# Editing a minibinder against LYR motif-containing protein 4

The target is LYR motif-containing protein 4 from Mesangiospermae.

Target sequence: MASTPSKSQILSLFRSLLRTARDFSDYNIREYTKRRTIDGFRHNRHVSDPSSIAAAYSDAESQLQIARRQVIVYSLYVPKLKSVMEIKHA

Starting binder sequence: SEEEKEELRESLVRALRRFASALERLARKVRRKGKRSDEDEELLADLESVANMAKIYAEIIKRLPNSQIEKAISIYKDFLSFHKEFVERAAKA

Co-folded model of the target and the binder:
Amino acid sequence: MASTPSKSQILSLFRSLLRTARDFSDYNIREYTKRRTIDGFRHNRHVSDPSSIAAAYSDAESQLQIARRQVIVYSLYVPKLKSVMEIKHA
Amino acid sequence: SEEEKEELRESLVRALRRFASALERLARKVRRKGKRSDEDEELLADLESVANMAKIYAEIIKRLPNSQIEKAISIYKDFLSFHKEFVERAAKA
């Protein structure tokens, strides 16, 4: 099982995903991202095959990097867009 | 060419807006249910949030210069990958 992640690695990844979810400025995106992270972690706990666990871990690592990029993009652009949209409603 | 980059950028914008519209249609279907569970209420909130985020990302991509078309493509792909469950639901709708 040389490629299978350790429990420490899995927990560290889970924490990183939850931290990244909290970095979204939108409440509903934070809650959605947290639920998705928790549900994905629970779902993969059914997986006992070492190669399947390694694949799920690798997929989650990719999703972490995607989420981090989305947080950056969202933070750079959303305040400007929301201000314009709110003016239309005000 | 600049023309090809602009056409691609606009196609990404349209795809995100269509995705948002599909999610809004799903949200209306869930809202029309006579009895909604806590899971239904969470789904409604999620559908509305992801649809709104898709519209925001469409605006981000629309405002990017053509010289950053690879960034626009990356943003688009990351968004769809991040929300792949909803992409699948929208395709079935």

Every structure and binding outcome below is a computed prediction, not a measurement.

## F82G

The binder's Phe82, on helix 3, lies against the target's Phe24, Arg36, Ile66, Ala67 and Gln70. Is F82G predicted to make a better or a worse binder?

Result: Neither; it stays comparable, and the starting design remains the running best. Gly82 keeps only a backbone hydrogen bond to target Arg36. The pose shifts, and new contacts elsewhere may offset the missing ring.

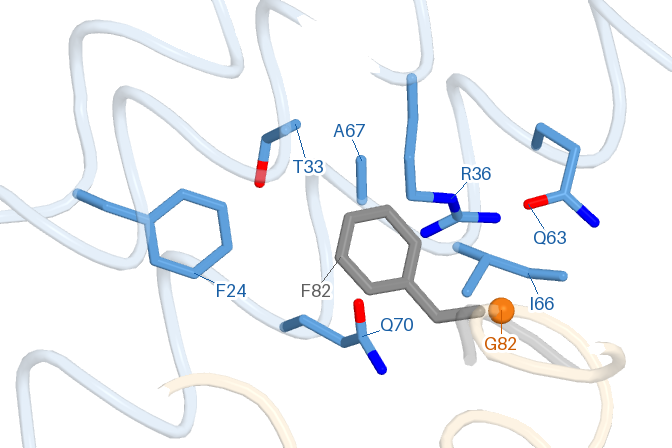
F82G beside target Phe24, Arg36, Ile66 and Gln70, with the old side chain gray, the new one orange and target residues blue. Throughout, dashed lines are the polar contacts of just the one model drawn; the text counts only contacts that most of the models share.

## D46E + F86R

Binder Asp46, on helix 2, forms a salt bridge with target Arg35. Both it and Phe86, on helix 3, touch target Tyr32. Is D46E + F86R predicted to be deleterious to binding?

Result: Yes, severely, and the pair is dropped. No reliable pose emerges. A longer acid may misplace the salt bridge, or arginine may be repelled by the target's nearby arginines; the effects cannot be separated.

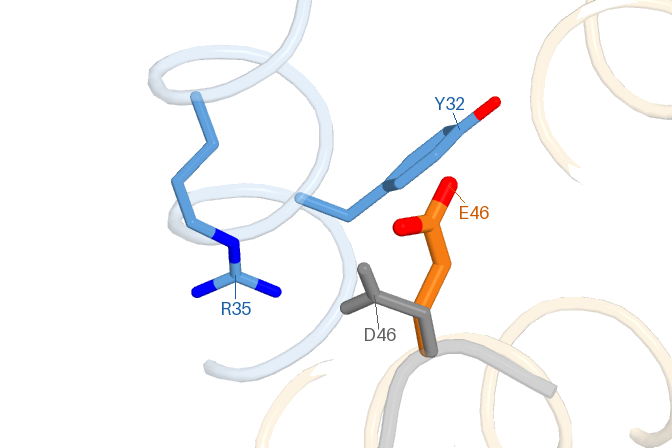
D46E laid onto the earlier design's pose, with target Tyr32 and Arg35.

## M53I

The binder's Met53, on helix 2, contacts target Ile29 and Tyr74. Is the M53I variant predicted to improve on the running best?

Result: No, it is a step backward, so methionine stays. Ile53 reaches only Ile29, and binder Ser49 loses its hydrogen bond to target Asn28. A shorter, branched side chain probably fits here less well than flexible methionine.

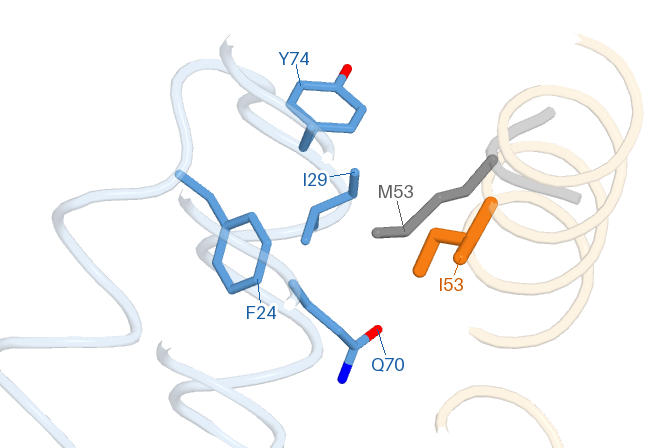
M53I among target Phe24, Ile29, Gln70 and Tyr74.

## M53K

Binder Met53 again starts against target Ile29 and Tyr74. Should we expect a better or a worse binder from M53K?

Result: A much worse one is predicted, with no dependable pose, and the edit is discarded. Lysine is long and flexible too, but probably brings a charge into a hydrophobic patch.

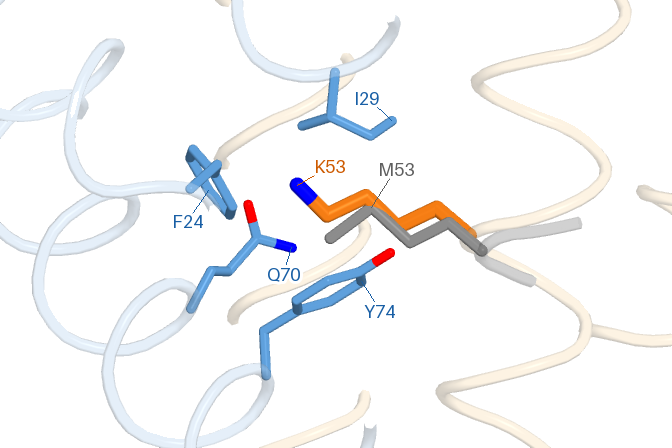
M53K laid onto the earlier design's pose, near target Ile29 and Tyr74.

## S49T

On helix 2, binder Ser49 hydrogen-bonds to target Asn28 and touches Ile29. Is S49T expected to harm binding?

Result: No, it is predicted to be highly advantageous, and this variant becomes the running best. Thr49 rests against Asn28 and Ile29 without the hydrogen bond. Elsewhere, binder Lys84 gains a salt bridge to target Asp59, while binder Met53 leaves target Tyr74. The added methyl group plausibly gives a snugger fit.

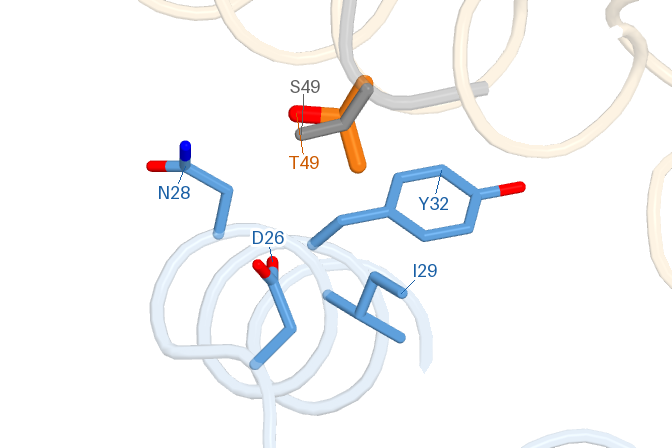
S49T with target Asp26, Asn28, Ile29 and Tyr32.

## S81A

Binder Ser81, on helix 3, hydrogen-bonds to target Gln63 through both side chain and backbone. Does S81A improve predicted binding?

Result: No, it is roughly equal and is not kept here. Ala81 retains the backbone bond, and binder Leu64 settles against target Tyr77. The hydroxyl appears dispensable.

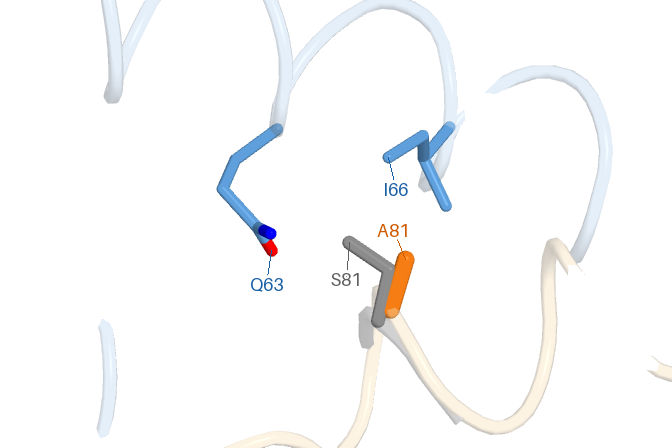
S81A beside target Gln63 and Ile66.

## L64M

Leu64, in a binder loop, only grazes target Tyr77. Does L64M make the predicted binding better or worse?

Result: Neither, so leucine stays. Met64 finds no lasting contact with the target, suggesting that this peripheral position contributes little.

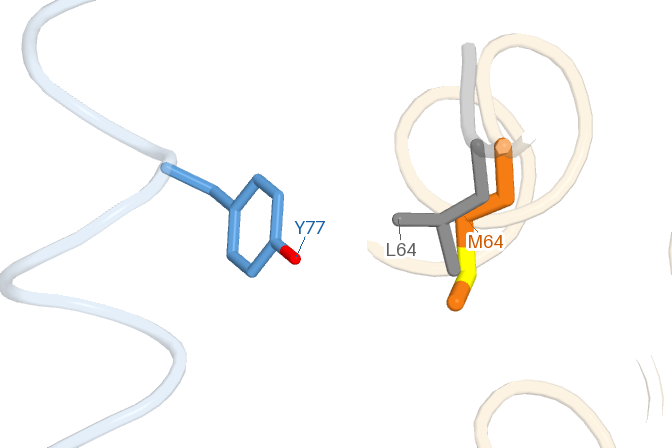
L64M near target Tyr77.

## F82L + H83L

Binder Phe82 sits among target Phe24, Arg36, Ile66, Ala67 and Gln70, while its neighbor His83 touches and hydrogen-bonds to target Tyr32. Is F82L + H83L predicted to be deleterious?

Result: Yes, strongly; the binder cannot be placed with confidence, and neither edit is kept. Leucine cannot supply the side-chain hydrogen bond at 83 and may fit awkwardly at 82. Either could be responsible.

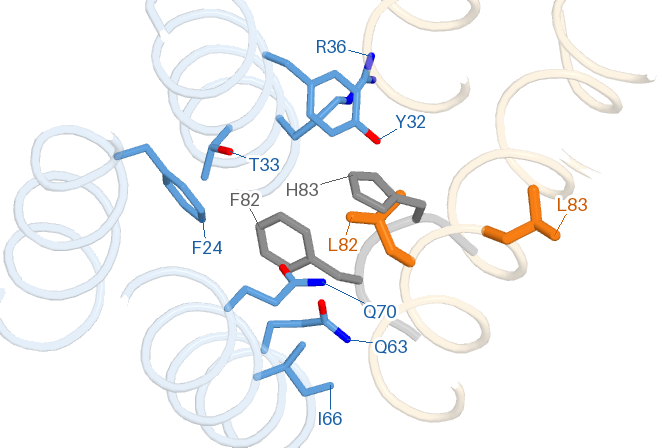
F82L + H83L with target Phe24, Tyr32, Arg36, Ile66 and Gln70.

## S81A + H83N

Binder Ser81 hydrogen-bonds to target Gln63, and binder His83 both touches and hydrogen-bonds to target Tyr32. Is S81A + H83N a predicted improvement on the running best?

Result: Yes, and both edits carry forward. Ala81 keeps the backbone bond to Gln63, and Asn83 keeps a hydrogen bond to Tyr32. Binder Thr49, Leu64 and Phe82 gain contacts with target Tyr32, Tyr77 and Thr33, respectively. Since S81A alone was neutral, H83N probably drives the gain, alone or together with it. The smaller polar side chain may let the surfaces settle closer.

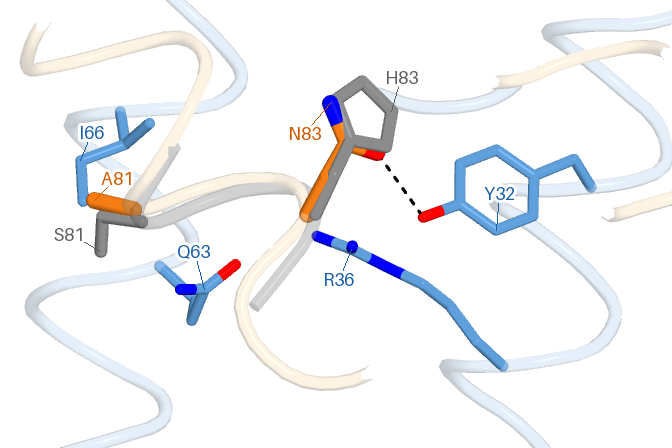
S81A + H83N with target Tyr32, Arg36, Gln63 and Ile66.

## V50A + Y57T

On helix 2, binder Val50 touches target Tyr32. Binder Tyr57 lies against target Gln70, Val73 and Tyr74 and hydrogen-bonds to Gln70. Does V50A + Y57T give a better or a worse predicted binder?

Result: A better one, which becomes the running best. Ala50 still meets Tyr32, while Thr57 only brushes Tyr74. Binder Met53 now reaches both tyrosines. Binder Asp46 gains a salt bridge to target Arg36, although binder Phe82 lets go of that arginine and binder Lys84 loses its salt bridge. Reduced bulk may seat helix 2 better, but neither edit can be credited alone.

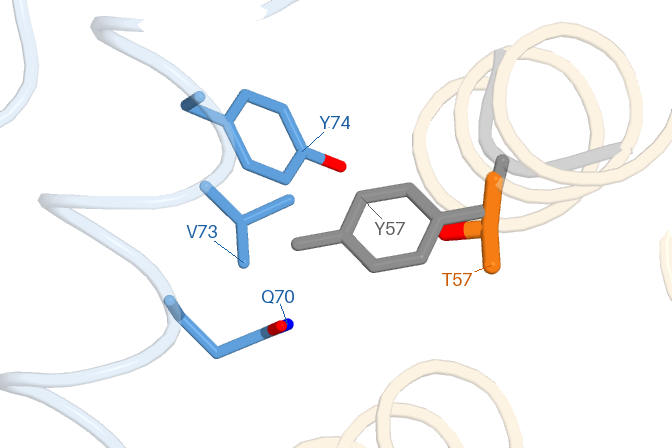
Y57T beside target Gln70, Val73 and Tyr74.

## E42K

Binder Glu42, on helix 2, now touches target Arg35 without a salt bridge. Is E42K deleterious to predicted binding?

Result: No, it is neutral, and glutamate stays. Lys42 also rests against Arg35, so charge seems to matter little here.

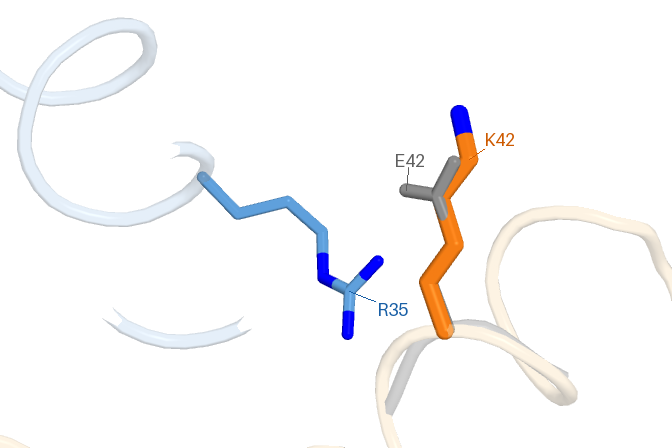
E42K next to target Arg35.

## E42Q + F82V

Binder Glu42 touches target Arg35, and binder Phe82 now nestles among target Phe24, Tyr32, Thr33, Ile66, Ala67 and Gln70. Is E42Q + F82V expected to bind better than the running best?

Result: No, it is a predicted step backward and is set aside. Gln42 still meets Arg35, but Val82 reaches only Ile66 and Gln70. Because position 42 tolerates lysine, valine is the likelier cause, though it is not tested alone. Glycine's earlier neutrality, in a shifted pose, warns that size is not the whole explanation.

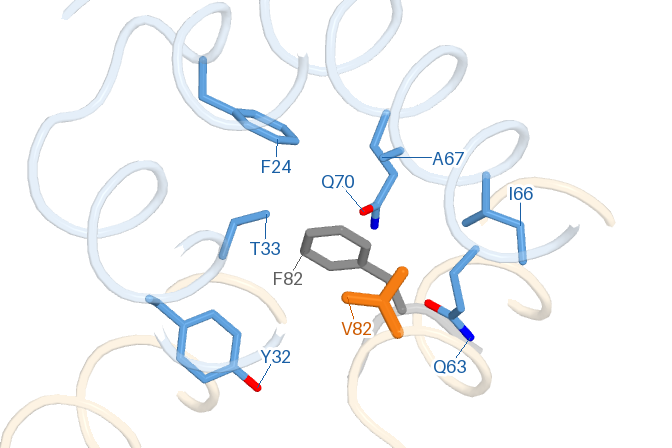
F82V among target Phe24, Tyr32, Thr33, Ile66, Ala67 and Gln70.

## I60L + F82T

Binder Ile60, on helix 2, contacts target Tyr77 and Leu81, while binder Phe82 occupies the pocket between target Phe24, Tyr32 and Ile66. Is I60L + F82T predicted to yield a better or a worse binder?

Result: A far worse one, lacking a trustworthy pose, so both edits are dropped. Threonine may put a hydroxyl into largely nonpolar surroundings, but leucine's different shape could also contribute.

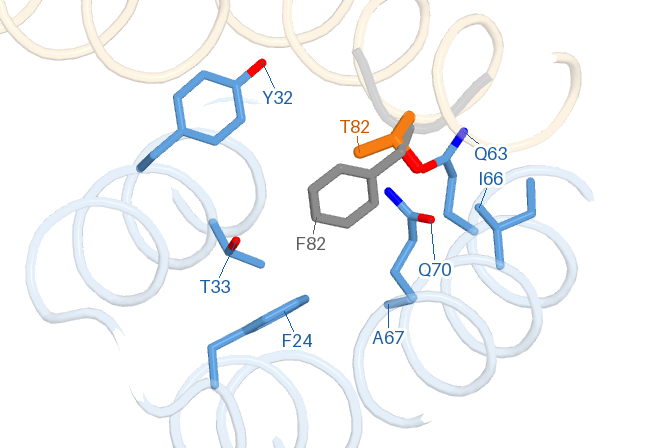
F82T laid onto the earlier design's pose, with target Phe24, Tyr32, Ile66 and Gln70.

## F82W

Binder Phe82 touches target Phe24, Tyr32, Thr33, Ile66, Ala67 and Gln70. Is F82W predicted to harm binding?

Result: Yes, it is deleterious, and phenylalanine stays. Trp82 keeps Thr33, Ile66 and Ala67 and adds Gln63, but loses Phe24, Tyr32 and Gln70. The larger ring apparently cannot sit in the same way.

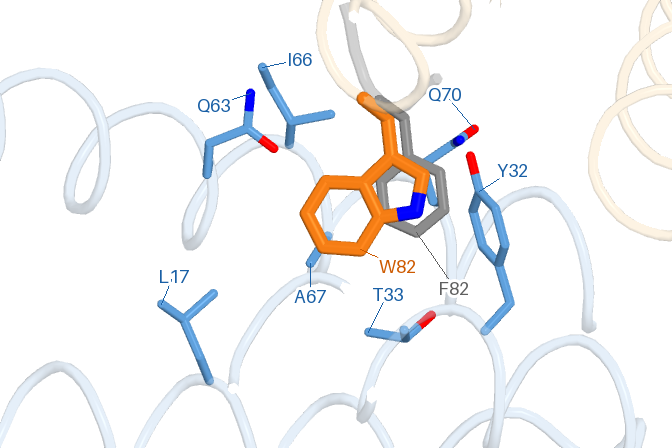
F82W among target Leu17, Tyr32, Thr33, Gln63, Ile66, Ala67 and Gln70.

## I56A

Binder Ile56, on helix 2, leans on target Tyr74. Is the I56A variant a predicted improvement?

Result: No, it is roughly equal and is not adopted. Ala56 only skims target Tyr74 and Leu81, while binder Thr57 gains a hydrogen bond to Tyr74 that may compensate.

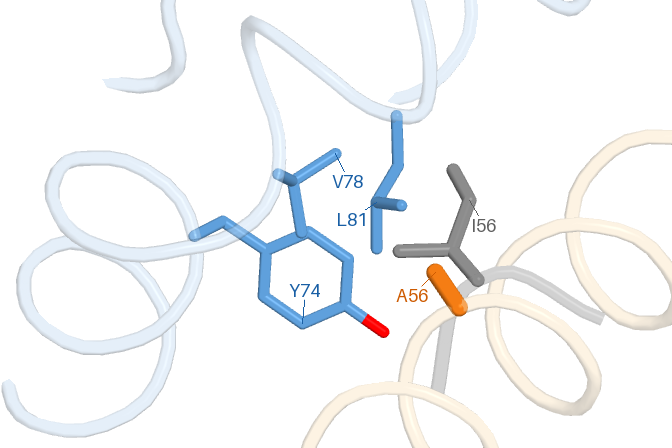
I56A near target Tyr74, Val78 and Leu81.

## T49V

Binder Thr49 sits against target Asn28, Ile29 and Tyr32. Does T49V strengthen or weaken predicted binding?

Result: Neither, and threonine stays. Val49 touches the same residues. Valine shares threonine's shape but lacks its hydroxyl, so the earlier gain over serine probably comes from the branched shape.

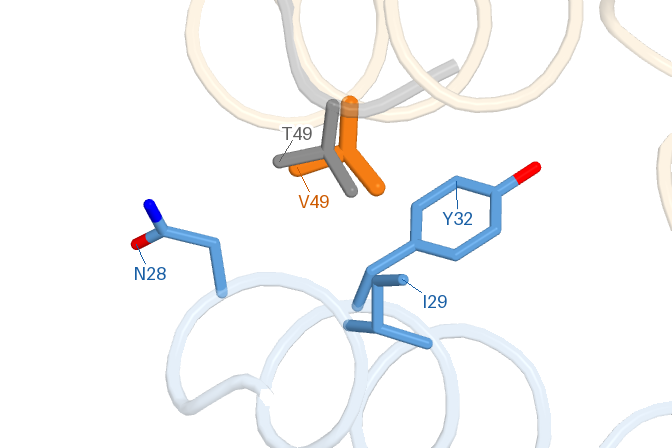
T49V against target Asn28, Ile29 and Tyr32.

## E59Q

Binder Glu59, on helix 2, touches target Leu81. Is E59Q expected to be deleterious to binding?

Result: No, it is predicted to be neutral, and is not carried forward. Gln59 makes no persistent target contact, suggesting that neither the charge nor the contact matters much.

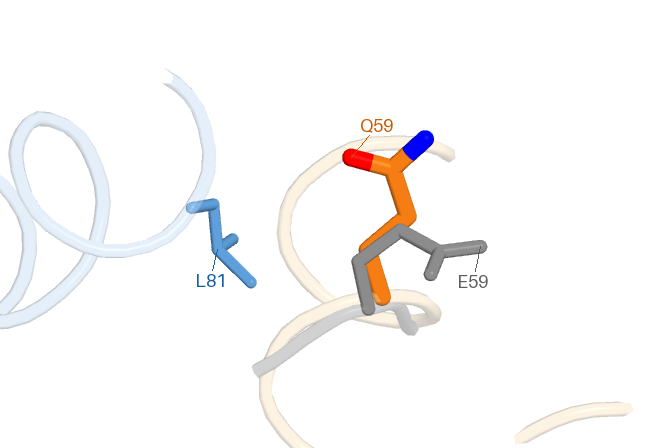
E59Q near target Leu81.

## I56V

Binder Ile56 rests on target Tyr74. Is I56V predicted to improve on the running best?

Result: No, it is about level, so isoleucine stays. Val56 keeps the Tyr74 contact, and binder Lys84 regains its salt bridge to target Asp59. As with alanine, bulk here seems optional.

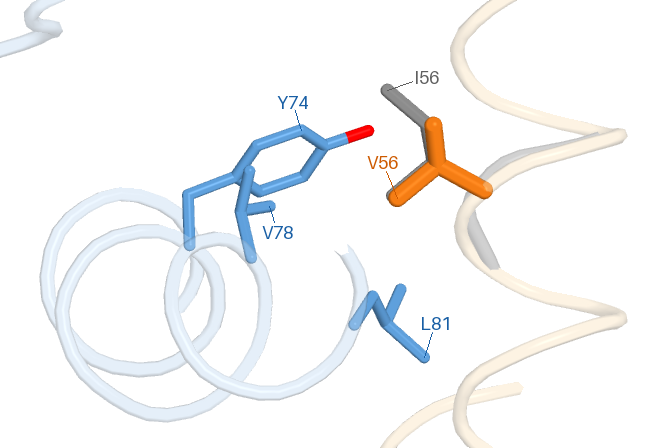
I56V with target Tyr74, Val78 and Leu81.

## The final design

The best design overall carries S49T + V50A + Y57T + S81A + H83N. It is predicted to bind far better than the starting design, with a confidently modelled interface.

Final binder sequence: SEEEKEELRESLVRALRRFASALERLARKVRRKGKRSDEDEELLADLETAANMAKITAEIIKRLPNSQIEKAISIYKDFLAFNKEFVERAAKA

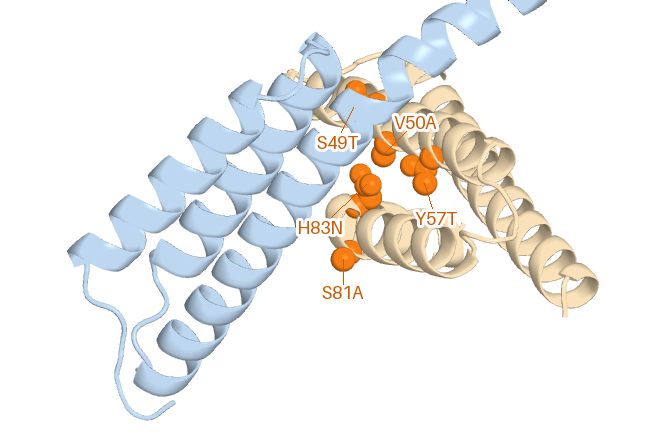
The whole final complex, with the target pale blue, the binder pale orange and side chains that differ from the start as orange spheres.

## What this target wants from a binder

The predictions favor close, mostly nonpolar contact around target Ile29 and Tyr32. On the binder, that means a small branched residue, threonine or valine, at 49, and methionine rather than isoleucine or lysine at 53. Alanine at 50 and threonine at 57 are favored as a pair.

Phenylalanine is the preferred occupant at binder position 82, facing target Phe24, Tyr32, Ile66 and Gln70. Tryptophan is predicted to be worse, as are the paired variants carrying leucine, valine or threonine; only glycine holds level, in an earlier design with a shifted pose. Next door, the predictions favor asparagine at 83, hydrogen-bonded to target Tyr32, alongside alanine at 81.

Binder Asp46 pairs with target Arg35 and Arg36, Phe86 covers target Tyr32 and Arg36, and Ile60 meets target Tyr77 and Leu81. These look worth keeping, although each was changed only within a pair. Binder positions 42, 56, 59 and 64 tolerate the single edits tried. Above all, the predictions argue against a positive charge at 53 and against added bulk at 82.